# Mutating an antibody Fv against UPF0437 protein asl1434

The target was UPF0437 protein asl1434 from Nostoc sp.

Target sequence: MQVEETSIEEIQTKIKRLNSKAGQMKMDLHDLAEGLPTDYTQLMDVAAATYEIYRQLDELKQELKKLENAK

Starting Fv, numbered sequentially along each chain: VH: EVQLVQSGAEVKKPGSSVKVSCKASGGSKYEIRFSWVRQAPGQGLEWMGGIDLISDTANYAQKFQGRVTITADESTSTAYMELSSLRSEDTAVYYCARDFLDIPSGSWYIDSWGQGTLVTVSS VL: NFMLTQPHSVSESPGKTVTISCTRSSGSFRSNAAYWYQQRPGSAPTTVIYRNSERPSGVPDRFSGSIDSSSNSASLTISGLKTEDEADYYCQSYDSSLKRLVFGGGTKLTVL

Predicted starting complex, target first:
């Protein structure tokens, strides 16, 4: 099952990287909210980027769960 | 409103490479994907590939696999497309485009286009 | 993956209505919506319809979009046709399995 362990480690690394990006995005979203109405035209862009990060995180976590359950 | 400004027209010889840049300005720093779409004279739009800035991965149309490289520099909000082993058939206008996630549909579309870069390949 | 098929050209007189079709070879526009771009000669494309039927700000209300599940097609309809509508029109959808944008071949609209 060496291939499955390598895939698990790769997915865990991707999850860690995306969690870091998500943390940065949360800070940006907080700063945008505190500055409103300044830069309200960025709301849709910030929301779309935040949504996509969590959507990709959810996909990776589901894949990881499947691989761990197949052990 | 985001504006995509591309590098200028180029004249290239067969067998060489071209690298086209695309700078996003006037919008936000939260670009998530860029696509490259080309259009040969009198022809339709042809998707070449794109780059996902969240996963740092590029995806290429099969036709261009092995000849195209798409990269981005997030610090300058600039995307790049390099096409190698140029042939006369590669003469086209090359567009960069900002992909946008249409959350209600779960789908991607292009919400902004660059002005296009004419690449002419001739001896 | 799938293909989008459009007629090569359509023509109609000013003031009339034209419909441009986009037939999807597999999958559904309910799952991955249709988007429409207008390209005038010498210009970059611009979005005229998103999410099957929605109109961006600044696009005249004589532009409309729809889908039909029975024929697996999307349609762009332009009523009250004006000479300025003479352009190439492209439909586009997303292939979620290959993570790729898919364009139709384009339709040249001539306003006679």
């Amino acid at each position: 099952m060496q291939v499955e362990e390598t895939s698990i480690e790769e997915i865990q690394t991707k999850i860690k990287r995306l969690n870091s990006k998500a943390g940065q995005m949360k800070m940006d979203l907080h700063d945008l909210a505190e500055g409103l109405p300044t830069d309200y035209t960025q709301l849709m862009d910030v929301a779309a980027a935040t949504y996509e990060i969590y959507r990709q995180l959810d996909e990776l976590k589901q894949e990881l769960k499947k691989l761990e359950n197949a052990k | 409103e985001v504006q995509l400004v591309q590098s200028g027209a180029e004249v290239k010889k067969p067998g060489s490479s071209v690298k086209v840049s695309c700078k996003a300005s006037g919008g936000s720093k939260y670009e998530i994907r860029f696509s490259w779409v080309r259009q040969a004279p009198g022809q339709g739009l042809e998707w070449m590939g794109g780059i996902d800035l969240i996963s740092d991965t590029a995806n290429y149309a099969q036709k261009f696999q092995g000849r195209v490289t798409i990269t981005a520099d997030e610090s300058t909000s600039t995307a790049y497309m390099e096409l190698s082993s140029l042939r006369s058939e590669d003469t086209a206008v090359y567009y960069c485009a900002r992909d946008f996630l249409d959350i209600p549909s779960g789908s991607w579309y292009i919400d902004s286009w660059g002005q296009g870069t004419l690449v002419t390949v001739s001896s | 993956n799938f293909m989008l098929t459009q007629p090569h050209s359509v023509s109609e007189s000013p003031g009339k209505t034209v419909t441009i079709s986009c037939t999807r070879s597999s999958g559904s526009f309910r799952s991955n919506a249709a988007y429409w771009y207008q390209q005038r000669p010498g210009s970059a494309p611009t979005t005229v319809i998103y999410r099957n039927s929605e109109r961006p700000s600044g696009v005249p209300d004589r532009f409309s979009g729809s889908i039909d599940s029975s024929s697996n097609s999307a349609s762009l309809t332009i009523s009250g046709l004006k000479t300025e509508d003479e352009a190439d029109y492209y439909c586009q959808s997303y292939d979620s399995s290959l993570k790729r944008l898919v364009f139709g071949g384009g339709t040249k609209l001539t306003v006679l």

All structures, and all gains, losses and neutral effects, were computational estimates rather than measurements.

## Round 1: heavy-chain I103W

Predicted affinity for the heavy-chain I103W variant went down. In CDR-H3, the isoleucine had rested against target Y51, and tryptophan kept that contact while adding a hydrogen bond. However, target D45 lost its salt bridge to heavy-chain R98 and its contact with heavy-chain F100, suggesting that the bulky ring displaced the loop. The starting design remained the parent.

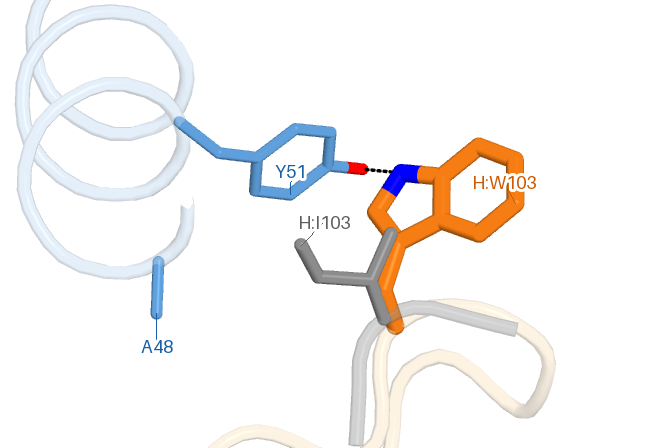
Heavy-chain I103W beside target A48 and Y51, with the old side chain gray, the new one orange and target residues blue. Only one of the repeated predictions is pictured each time, with dashes for its possible hydrogen bonds; only those that persist from model to model count as bonds in the text.

## Round 2: heavy-chain D52N

The heavy-chain D52N mutant showed diminished binding in the prediction. This CDR-H2 aspartate had hydrogen-bonded to target Q56 while lying near the like charge of target E52. Neutral asparagine bonded to both, but the heavy-chain R98 salt bridge to target D45 disappeared, as did a backbone hydrogen bond from heavy-chain L53 to target K21. Such losses may have outweighed the relief of repulsion, and the parent was kept.

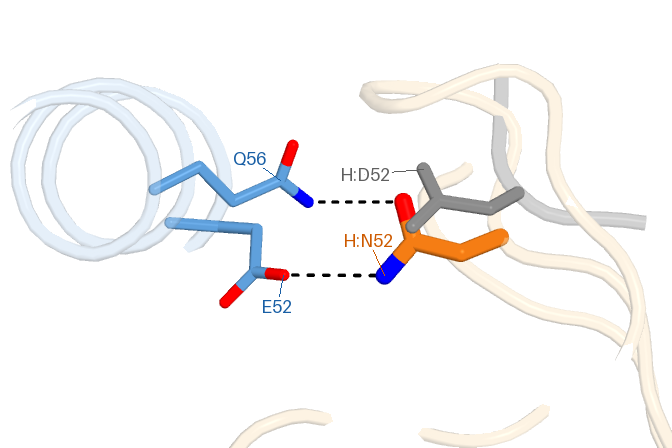
Heavy-chain D52N with target E52 and Q56.

## Round 3: heavy-chain S55E

Engineered into the parent, heavy-chain S55E loosened predicted binding. The CDR-H2 glutamate retained the serine's backbone hydrogen bond to target R17 and added a salt bridge to target K14. These apparently favorable contacts did not explain the decline, and the mutation was dropped.

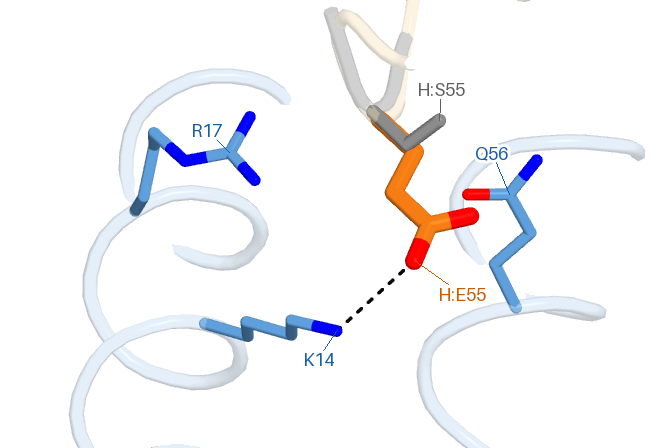
Heavy-chain S55E with target K14, R17 and Q56.

## Round 4: heavy-chain E31I

The heavy-chain E31I mutant was expected to bind the target more avidly than the parent. Neither residue made a steady target contact from this CDR-H1 position. Elsewhere, heavy-chain E74 gained a salt bridge to target K21, while heavy-chain S28 lost its hydrogen bond to target D45 and heavy-chain I32 left target A48. The benefit was presumably indirect, perhaps from reshaping the loop or removing negative charge near a partly acidic surface. This variant became the parent.

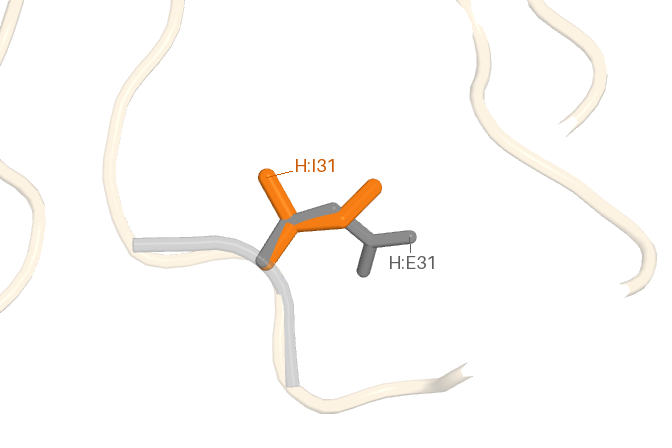
Heavy-chain E31I, with no target residue near enough to draw.

## Round 5: heavy-chain S28T and light-chain Y94W

With heavy-chain S28T and light-chain Y94W together, computed affinity improved slightly over the parent. Neither position, in CDR-H1 and CDR-L3 respectively, engaged the target consistently before or after. The contacts offered no explanation, and neither mutation could be credited alone. Both were carried forward.

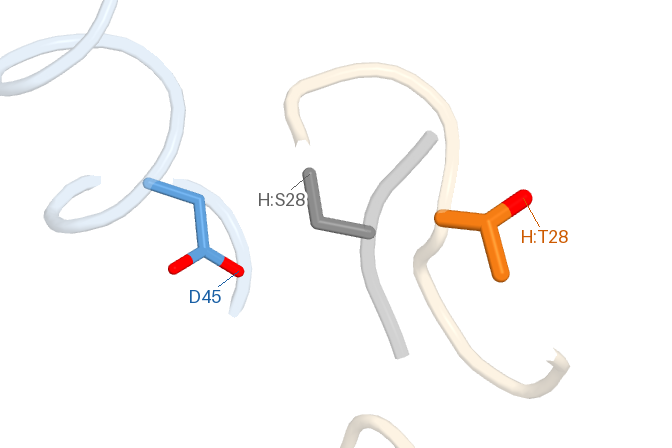
Heavy-chain S28T with target D45.

## Round 6: heavy-chain G27K

Relative to the parent, heavy-chain G27K slightly strengthened the modelled association. The CDR-H1 glycine had only grazed target D45, whereas lysine hydrogen-bonded to target T41 and lay against target Q42. Its longer reach may have helped, though replacing a flexible glycine could also have steadied the loop. The mutation joined the parent.

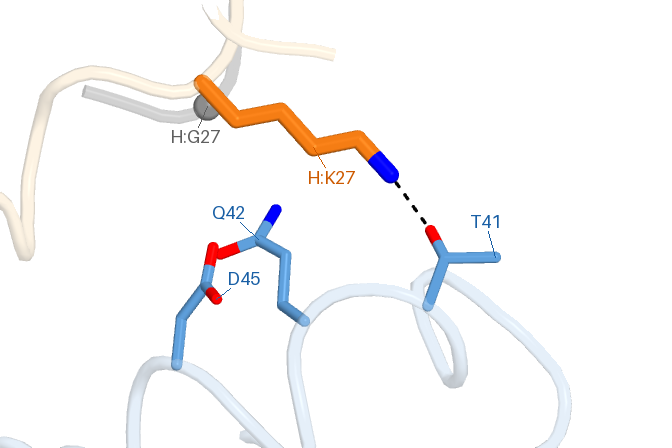
Heavy-chain G27K with target T41, Q42 and D45.

## Round 7: heavy-chain S55E

Predicted affinity for heavy-chain S55E, now made in the updated parent, went down. The serine had merely brushed target R17 and Q56. Glutamate leaned against target K14 and L18 and formed both a salt bridge and a backbone hydrogen bond with target R17. As in round 3, added contacts failed to account for the outcome. One possible cost was stripping water from the carboxylate. Serine stayed.

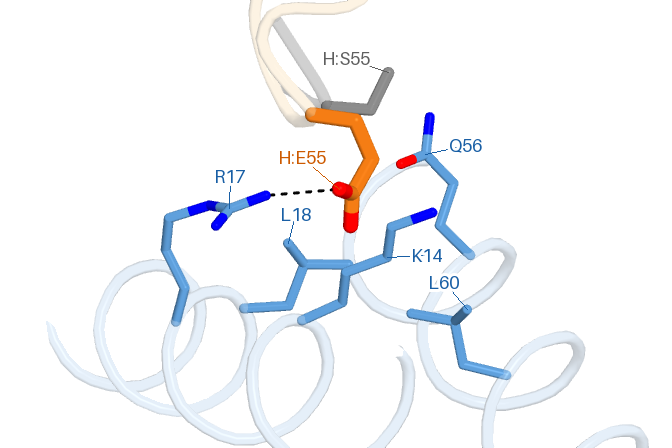
Heavy-chain S55E with target K14, R17, L18, Q56 and L60.

## Round 8: heavy-chain Y30R and W108N

In the heavy-chain Y30R and W108N double mutant, predicted binding was greatly diminished. The CDR-H1 tyrosine had nestled among target M25, D28, D45, V46 and A49, hydrogen-bonding to D28, while the CDR-H3 tryptophan had covered target E52. The mutant could not be placed reliably, so its contacts were unknown. Losing broad aromatic surfaces was a plausible cause, but the two effects could not be separated. Both mutations were discarded.

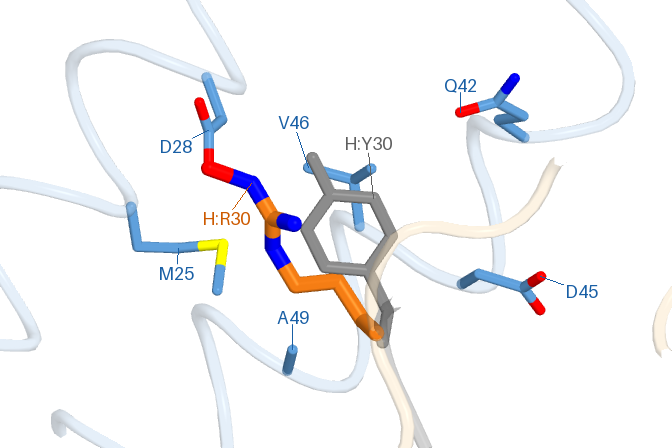
Heavy-chain Y30R with target M25, D28, Q42, D45, V46 and A49.

## Round 9: heavy-chain I103P

Introduced into the parent, heavy-chain I103P loosened modelled binding. The CDR-H3 isoleucine by then spanned target A47, A48 and Y51, but proline reached only Y51. Together with round 1, this suggested that isoleucine fitted the hydrophobic patch better than either a larger ring or a compact, backbone-constraining one. The parent was unchanged.

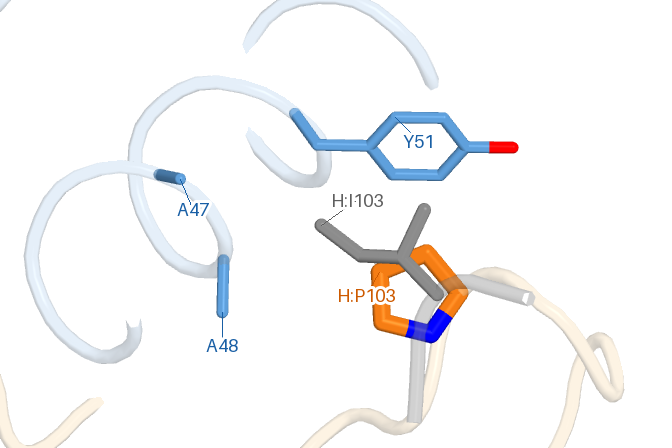
Heavy-chain I103P with target A47, A48 and Y51.

## Round 10: heavy-chain L101Y

The heavy-chain L101Y mutant was expected to bind less avidly than the parent. Both side chains met target Y51 from CDR-H3, so the contacts left the difference unexplained. Tyrosine's extra bulk and hydroxyl found no new partner, and leucine was retained.

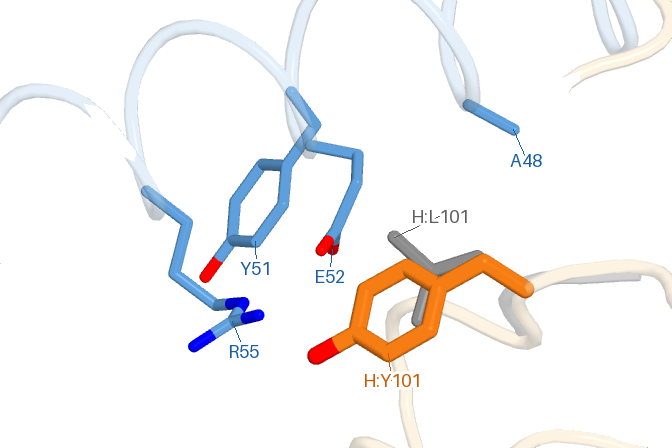
Heavy-chain L101Y with target A48, Y51, E52 and R55.

## Round 11: heavy-chain K27S

With heavy-chain K27S, computed affinity stayed about level with the parent's. Serine gave up the lysine's contacts with target T41 and Q42 and only skimmed target D45. Heavy-chain F100 also lost contact with target M44, and light-chain K99 came near the like charge of target R55. The lysine's contacts thus seemed dispensable, and the slight gain in round 6 may have come from replacing glycine. The parent kept its lysine.

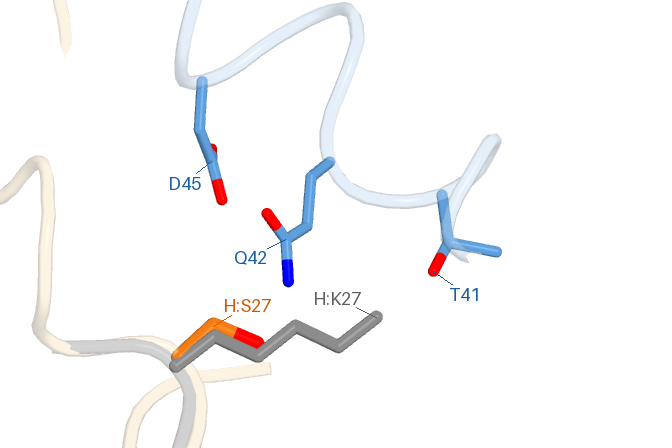
Heavy-chain K27S with target T41, Q42 and D45.

## Round 12: heavy-chain S107T

Relative to the parent, heavy-chain S107T did not appreciably alter the predicted association. Neither residue held a steady target contact from CDR-H3, consistent with an added methyl group mattering little. Light-chain K99 again approached target R55 without an evident net penalty. The mutation was not adopted.

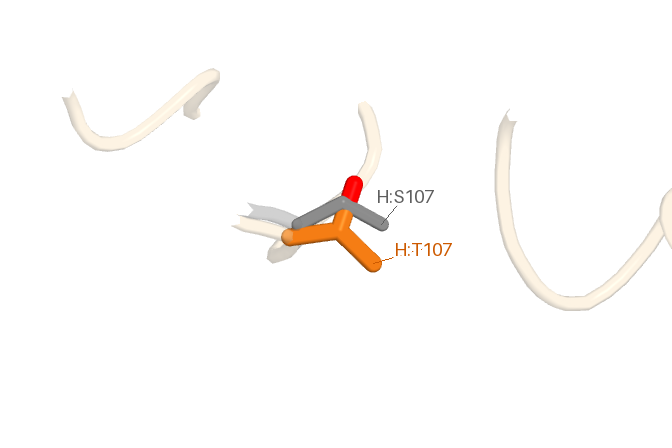
Heavy-chain S107T, with no target residue near enough to draw.

## Round 13: heavy-chain K29D and R98Y

Predicted affinity for the variant combining heavy-chain K29D and R98Y fell sharply. The CDR-H1 lysine had formed a salt bridge with target D28, while the CDR-H3 arginine by then made only marginal contact with target D45. No trustworthy binding arrangement emerged for the mutant. Removing two positive charges and adding a negative one near these aspartates plausibly spoiled the charge match, though neither mutation was tested alone. The parent stood.

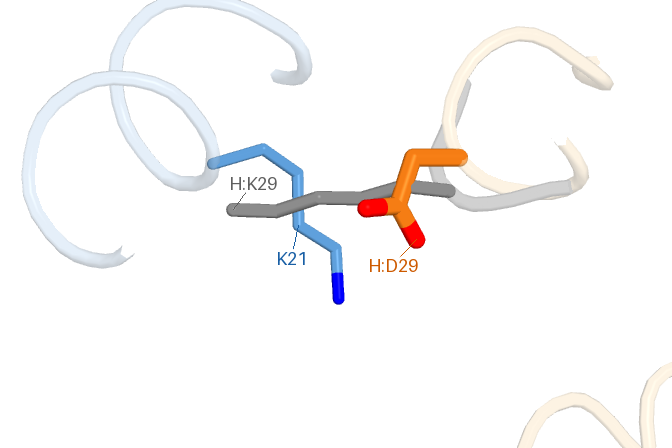
Heavy-chain K29D with target K21, the old binder laid onto the new pose.

## Round 14: heavy-chain I54E

The heavy-chain I54E mutant showed greatly diminished binding in the prediction. The CDR-H2 isoleucine had sat among target L18, E52, I53 and Q56. Of these, glutamate kept only I53, also hydrogen-bonding to its backbone, and it picked up target K21. The backbone hydrogen bond to target R17 persisted. Heavy-chain E74 gained salt bridges to target R17 and K21, but heavy-chain Y30 lost target A49. Placing a charge in a partly hydrophobic site probably cost more than the new polar contacts returned, and the mutation was rejected.

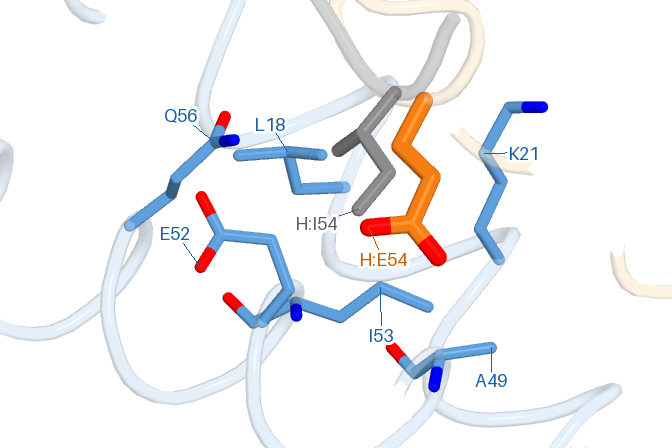
Heavy-chain I54E with target L18, K21, A49, E52, I53 and Q56.

## Heavy-chain G27K, S28T and E31I with light-chain Y94W

The parent established in round 6 was the best design overall. With these four mutations it was predicted to bind far better than the start, although its modelled interface was only moderately confident.

Final sequence: VH: EVQLVQSGAEVKKPGSSVKVSCKASGKTKYIIRFSWVRQAPGQGLEWMGGIDLISDTANYAQKFQGRVTITADESTSTAYMELSSLRSEDTAVYYCARDFLDIPSGSWYIDSWGQGTLVTVSS VL: NFMLTQPHSVSESPGKTVTISCTRSSGSFRSNAAYWYQQRPGSAPTTVIYRNSERPSGVPDRFSGSIDSSSNSASLTISGLKTEDEADYYCQSWDSSLKRLVFGGGTKLTVL

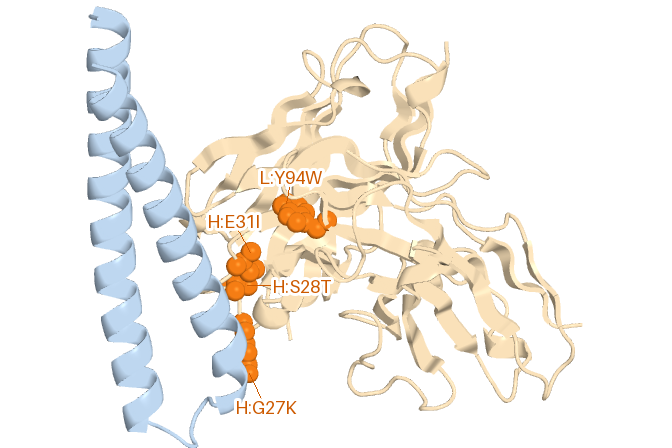
The final complex, with the target pale blue, the binder pale orange and side chains that differ from the start as orange spheres.

## What the predictions favored

The heavy chain carried most of the interface with the target's helices. The predictions favored aliphatic side chains at heavy-chain I54, against target L18 and I53, and at heavy-chain L101 and I103, around target Y51. Aromatic heavy-chain Y30, F100 and W108 supplied further packing, although F100 was never mutated and the other two were changed only together. The final model also paired heavy-chain K29 with target D28, heavy-chain D56 with target R17, and light-chain K99 with target E59.

Predicted gains came from outside this core, with isoleucine preferred over glutamate at heavy-chain position 31, and lysine, or apparently serine, over glycine at position 27. On the same chain, the predictions favored keeping D52 and avoiding glutamate at 54 or 55, tyrosine at 101, tryptophan or proline at 103, and the paired loss of Y30 and W108 or of K29 and R98. Preserving the existing packing generally served better than adding a hydrogen bond or salt bridge.